User: A tryptophan juts from a helix at a site on the IPExxxVDY family protein from Bacteroidota. How does this minibinder meet it?

Target: MGKPHKYSLTDIPSTCTLAFGILSDEQDYRLCWLLNKSFGLSLIRQPDLPVATAQAPQAQAFSCFESKGSADKPLCRLVSNRSREGLWLTEHRQLDYIMLIHPTDEPCAFTENLKKTLTMRIPEIRGLFGLDGKAFANLL

Starting binder: MIEEIMQYVRNFPKEEQERARKLVEEMKEKGISSLESAKYVLREAGEDFAEDIIDPVEDLFAEQ

A model of the two together, with the target as the first chain:
């Protein structure tokens, strides 16, 4: 029995999301500054992301930042994985932040450069982990 | 210079944004155009608070 049809980013509708987990000890606003400076992004604080879980019936709020897309840069969001009350993605306790990128109909040079160079250009980021972007499609 | 610093402080936690905004407006009102003058104003605001702002300020002057 073979796998179902393979999918690539070019096969997915324009609502496809790429997701990365980030390890960093930096405060969220300082991480945004580093990303903006190093990659020409414009991450701006948004209303906190409310998340409710079965173990935390009161919604938890996670800081959220957005850089609007343009002709040569995709829409990007940075979301903290940690709140005062707990974690957003409990299956990824080690992650400090989640970065979300909305690619266009095809991957762009900006996204590939970011993936290749992020930790080198921003040493304050200790690690970068690929995540399944489909799990985040409804948040964008 | 001041506009870029204002953008940075808008990303601060909500409870700190107003104090940070007033500090940046004080720098603008005083016509701050040198790194040494900027550091002086930031130091008068408090050591812990100044550390959150001084790096972006130094970065802006270093881009000259």
């Amino acid at each position: 029995m073979g796998k179902p049809h393979k999918y690539s980013l070019t096969d997915i509708p324009s609502t496809c999301t790429l997701a990365f987990g980030i390890l960093s000890d930096e405060q969220d606003y300082r991480l945004c500054w580093l990303l903006n400076k190093s990659f020409g992004l414009s991450l701006i604080r948004q209303p906190d992301l409310p998340v409710a879980t079965a173990q935390a019936p009161q919604a938890q709020a996670f800081s959220c930042f957005e850089s609007k897309g343009s002709a040569d840069k995709p829409l990007c969001r940075l979301v903290s994985n940690r709140s005062r009350e707990g974690l957003w993605l409990t299956e990824h306790r080690q992650l400090d932040y989640i970065m979300l990128i909305h690619p266009t109909d095809e991957p762009c040079a900006f996204t590939e450069n970011l993936k290749k160079t992020l930790t080198m250009r921003i040493p304050e980021i200790r690690g970068l982990f690929g995540l399944d972007g489909k799990a985040f499609a409804n948040l964008l | 210079m001041i506009e870029e610093i204002m953008q940075y402080v808008r990303n601060f936690p909500k409870e700190e944004q107003e104090r940070a905004r007033k500090l940046v407006e004080e720098m603008k009102e005083k016509g701050i155009s040198s790194l040494e003058s900027a550091k002086y104003v930031l130091r008068e605001a408090g050591e812990d608070f100044a550390e959150d702002i001084i790096d972006p300020v130094e970065d802006l002057f270093a881009e000259q």

Model: The structures and binding effects described here, however plausible, are predictions and not measurements. That tryptophan, target W33, touches binder Y8, D55, P56 and D59. Nearby, target Y29 is surrounded by binder Y8, N11, F12, P13 and D52, while target R30 and K37 form salt bridges with binder aspartates.

User: Can D55E be regarded as beneficial for engaging the target?

Model: Yes, it is predicted to be beneficial, and this variant becomes the parent, the design that further replacements build on. In the binder's fourth helix, D55 pairs with target R30 and rests against W33. Glutamate keeps the salt bridge, leaves W33 and approaches the like-charged target E124. Its extra reach may suit the bridge, though the contacts do not clearly explain the gain.

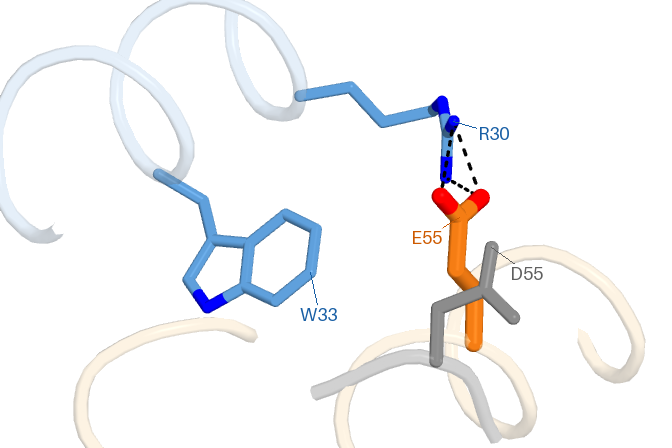
D55E beside target R30 and W33, with the old side chain gray, the new one orange and target residues blue. Throughout, dashed lines are the polar contacts of just the one model drawn; the text goes by what most predictions agree on, which may be fewer bonds.

User: If Y8F/P56V were adopted, would it be worth keeping?

Model: Yes, predicted binding improves, making this the parent. Without its hydroxyl, the ring at position 8 in the binder's first helix still lies against target Y29 and W33 but leaves R30. Binder V56 touches W33, as the proline does. Binder D59 gains a hydrogen bond to W33 and loses its salt bridge to target K37. Phenylalanine may be easier to bury, and removing proline may steady the fourth helix, but their effects cannot be separated.

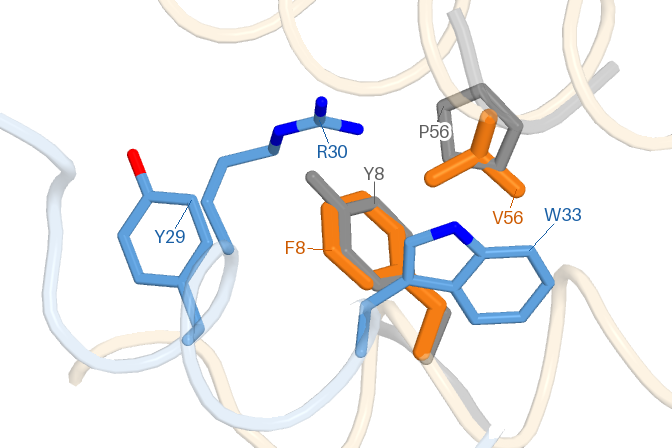
Y8F/P56V with target Y29, R30 and W33.

User: Does E26R/L60I hurt binding?

Model: No, modelled binding is essentially unchanged, and the parent stays. Binder position 26, in the second helix, makes no lasting target contact with either charge. In the fourth helix, isoleucine at 60 preserves leucine's hydrophobic contact with target W33.

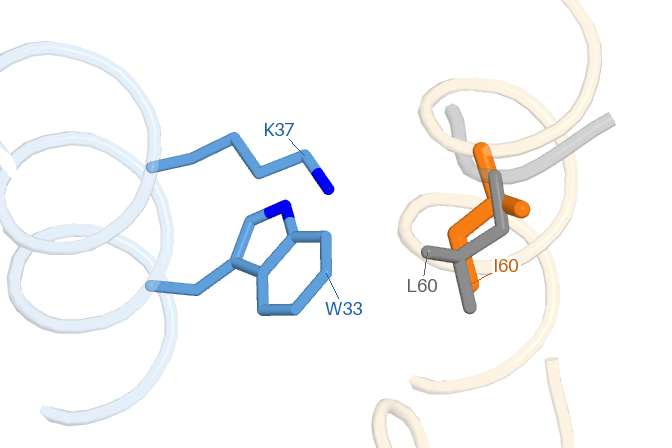
L60I with target W33 and K37.

User: Is D52Y/E55Q beneficial?

Model: No, it is predicted to be inconsequential and is not carried forward. In the binder's fourth helix, Y52 gives up the aspartate's hydrogen bond to target Y29 but lies against both Y29 and Q27. Binder Q55 touches target R30 without a salt bridge and is spared glutamate's proximity to the acidic target E26. Gains and losses may cancel.

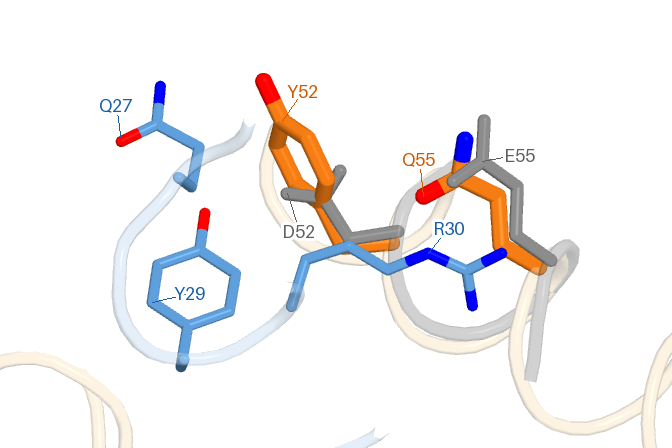
D52Y/E55Q with target Q27, Y29 and R30.

User: Would Y40K be worth keeping for binding purposes?

Model: Not especially; computed binding barely changes, so the parent keeps Y40. Neither tyrosine nor lysine makes steady contact with the target from this spot in the binder's third helix, which probably explains the indifference.

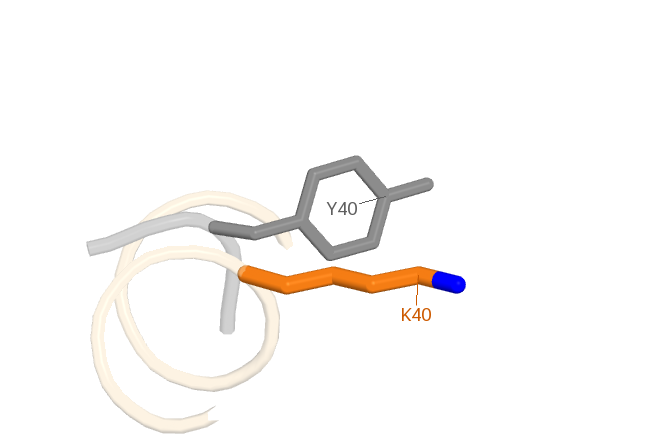
Y40K, with no target residue near enough to draw.

User: Does N11W hurt binding?

Model: Yes, it severely hurts predicted binding and is dropped. In the binder's first helix, N11 hydrogen-bonds to the backbone of target L43 and R45 and nestles against Y29, I44 and F65. The tryptophan variant cannot be placed reliably, so its contacts are unknown. A bulky indole probably cannot fit there or mimic a small amide that both donates and accepts hydrogen bonds.

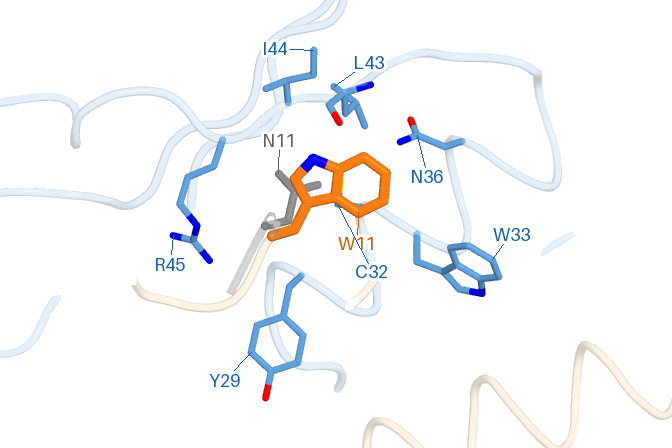
N11W with target Y29, C32, W33, N36, L43, I44 and R45.

User: Can F8I/E55L be regarded as beneficial?

Model: No, it is predicted to be detrimental, and the parent stands. Binder I8 still meets target Y29 and W33 and adds R30, while L55 touches R30 without a salt bridge. Target W33 loses its contact with binder L60, and its hydrogen bond to binder D59 gives way to simple packing. Losing the ring, the charge or both could be responsible.

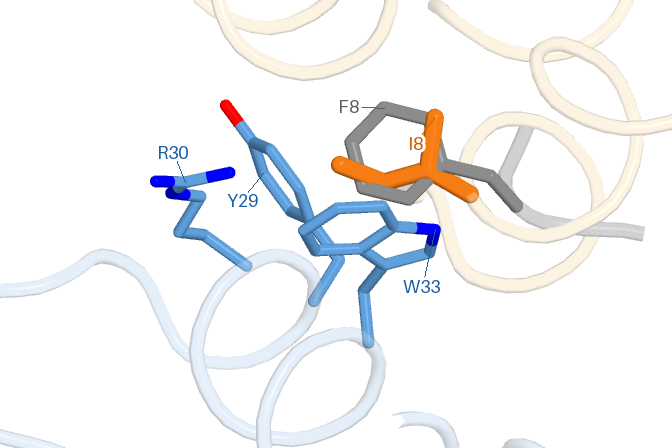
F8I with target Y29, R30 and W33.

User: If F8L/L60M were adopted, would it be worth keeping?

Model: No, predicted binding declines sharply. Binder L8 touches target Y29 and W33 as phenylalanine does, but M60 lacks leucine's contact with W33, and binder D59 loses its hydrogen bond there. The pair may loosen the fit around the tryptophan, though neither replacement can be blamed alone.

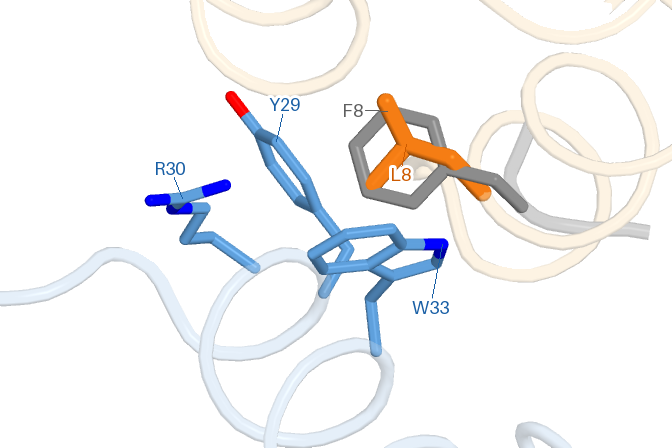
F8L with target Y29, R30 and W33.

User: Does D59E/L60I hurt binding?

Model: No, binding is expected to stay much the same, and the parent is retained. In the binder's fourth helix, E59 keeps the aspartate's salt bridge to target R30, loses the hydrogen bond to W33 and nears the acidic target E124. Binder I60 still touches W33, and binder E55 no longer sits close to target E26, which may offset the losses.

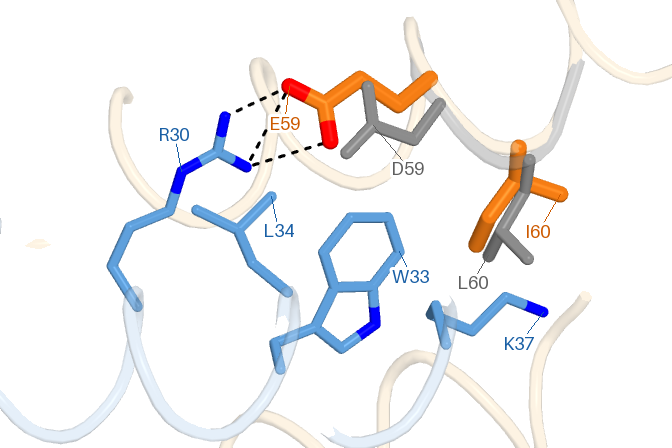
D59E/L60I with target R30, W33, L34 and K37.

User: Is F8L/L60K beneficial for engaging the target?

Model: No, it is detrimental in the predictions and is set aside. Binder L8 keeps the contacts with target Y29 and W33 and also reaches R30, but K60 leaves the interface. W33 also loses its contact with binder E4 and its hydrogen bond to binder D59, which now just rests against it. A less complete enclosure of the indole is a plausible cause.

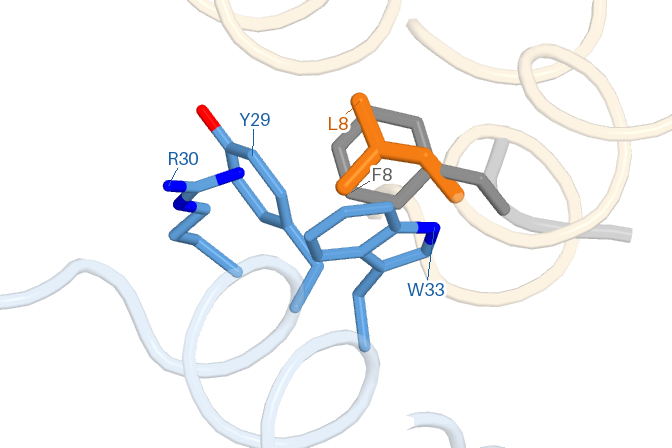
F8L beside target Y29, R30 and W33.

User: Would E16K/E55R be worth keeping?

Model: Yes, modelled binding improves, and this variant becomes the parent. Binder E55 pairs with target R30 while sitting near the like-charged target E26. Arginine reverses the arrangement, bridging to E26 and lying against R30 despite their shared charge. Binder D59 also gains packing against target W33. Position 16, in the binder's second helix, has no steady target contact before or after, so R55 is the likelier contributor, though K16 could act through overall charge.

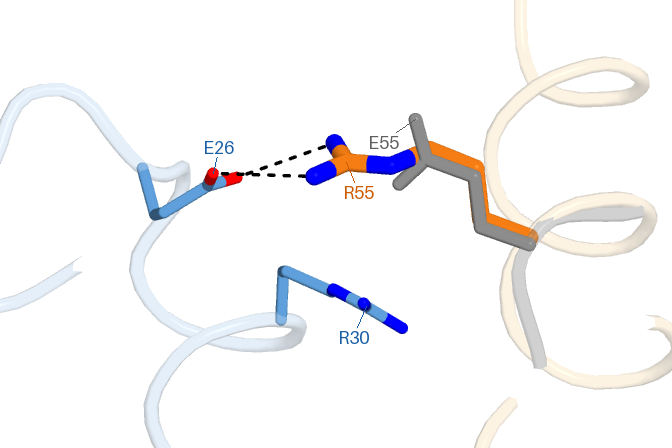
E55R with target E26 and R30.

User: Does P13N hurt binding?

Model: Yes, it hurts predicted binding, so proline stays. In the loop after the binder's first helix, P13 rests on target Y29, whereas asparagine only grazes target R45. Binder N11 gains contact with Y29, but binder E4 loses its salt bridge to target K37, and binder D59 its packing against W33. Proline probably offers both a nonpolar face for the tyrosine and a stiffer loop.

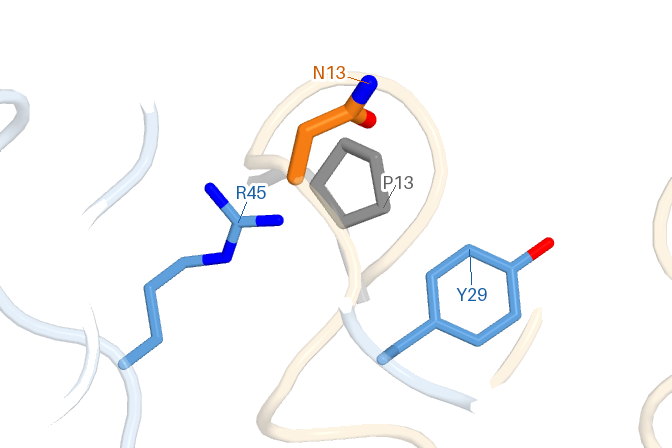
P13N with target Y29 and R45.

User: Can F12W/D52E be regarded as beneficial?

Model: No, it is predicted to be strongly detrimental and is not kept. In the binder's loop, W12 still touches target Y29 but loses the backbone hydrogen bond to target R45. Binder E52 preserves the aspartate's contacts with Y29, and binder N11 and K16 gain contacts there. Meanwhile, binder E4 leaves target W33 and K37, and binder D59 loses its hydrogen bond to W33. One or both larger side chains may shift the binder across the site.

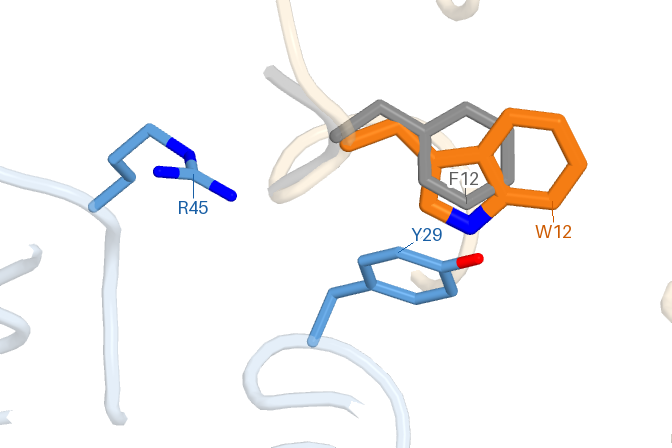
F12W with target Y29 and R45.

User: If F8G/N11D were adopted, would it be worth keeping?

Model: No, computed binding falls steeply, and no dependable bound arrangement emerges. Glycine removes the binder ring that lies against target Y29 and W33, and may weaken the helix. Aspartate resembles asparagine in shape, but its charged side chain cannot donate a hydrogen bond to the target backbone around L43 and R45. Either change could be costly.

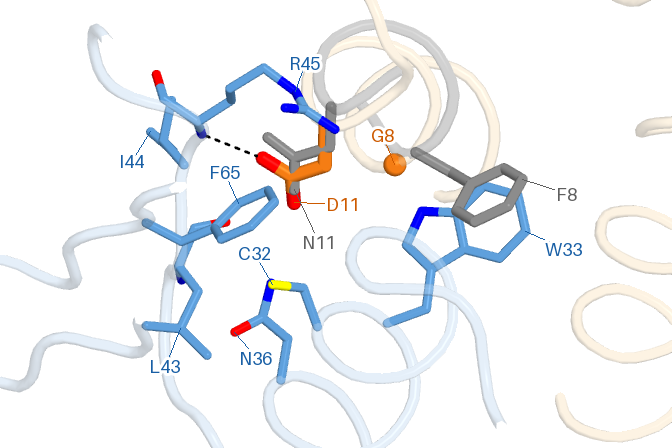
F8G/N11D with target C32, W33, N36, L43, I44, R45 and F65.

User: Does F12L/D59E hurt binding?

Model: No, predicted binding is essentially unchanged, and the parent remains. Binder L12 keeps both the contact with target Y29 and the backbone hydrogen bond to R45, suggesting that this position needs no aromatic ring. Binder E59 retains the salt bridge to target R30 and the hydrogen bond to W33, losing only its packing there.

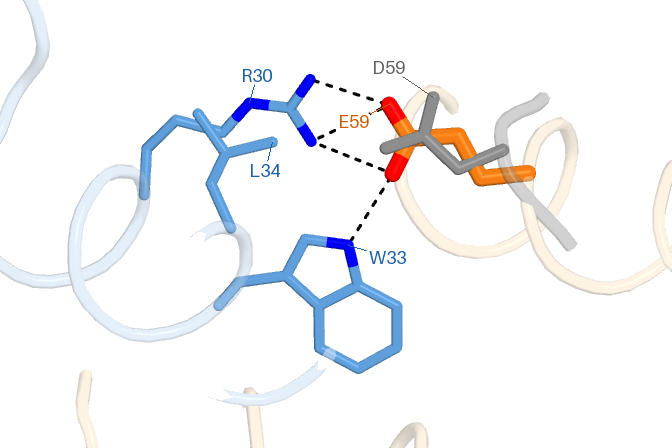
D59E with target R30, W33 and L34.

User: Is F8I/L60I beneficial?

Model: No, it is expected to be highly detrimental and is discarded. Binder I8 still touches target Y29 and W33 and adds R30, but I60 loses W33. Binder E4 parts from target W33 and K37, and binder D59 loses its hydrogen bond. Since L60I is tolerated in earlier variants that retain F8, suspicion falls on the missing ring, alone or in combination.

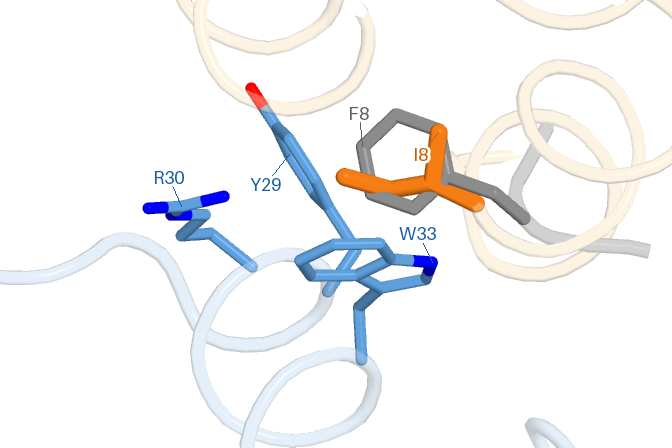
F8I beside target Y29, R30 and W33.

User: Would F12K/R55H be worth keeping?

Model: No, predicted binding declines greatly, and the binder's placement is too uncertain to assign contacts. Lysine puts a charge where binder F12 covers target Y29. Histidine, shorter than arginine and mostly neutral, is unlikely to sustain the salt bridge to target E26. Their shares of the loss are unknown.

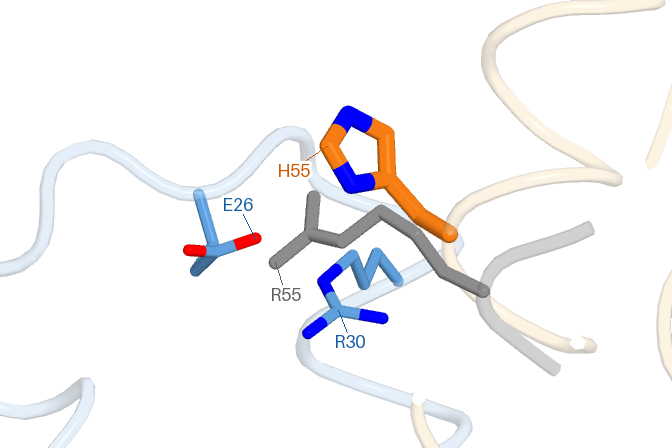
R55H with target E26 and R30.

User: Which design is best overall?

Model: The current parent, carrying Y8F/E16K/D55R/P56V relative to the start. It is predicted to bind far better than the starting binder, with a confidently modelled interface.

Final binder: MIEEIMQFVRNFPKEKQERARKLVEEMKEKGISSLESAKYVLREAGEDFAEDIIRVVEDLFAEQ

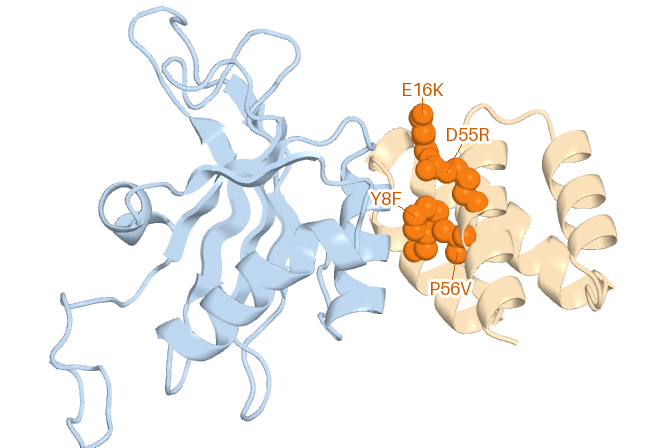
The whole final complex, with the target pale blue, the binder pale orange and side chains that differ from the start as orange spheres.

User: What does this target want from a binder?

Model: The predictions favor a close fit around target Y29 and W33. Phenylalanine at binder position 8 spans both, and every variant with a nonaromatic residue there fares worse, although each also carries another replacement. Nonpolar binder V56 and L60 flank W33, while F12, P13 and the hydrogen-bonding D52 surround Y29. Binder N11 supplies a small amide for the target backbone at L43 and R45.

Around that core, the favored design matches charges: binder R55 with target E26, an acid at binder 59 with target R30, and binder E4 and E63 with target K37.

The predictions tolerate leucine at binder 12, glutamate at 59 and, with F8 present, isoleucine at 60. They argue against bulk at 11 and against trading proline for asparagine at 13. Less certainly, since the evidence comes from paired replacements, they disfavor aspartate at 11, tryptophan or lysine at 12, and methionine or lysine at 60.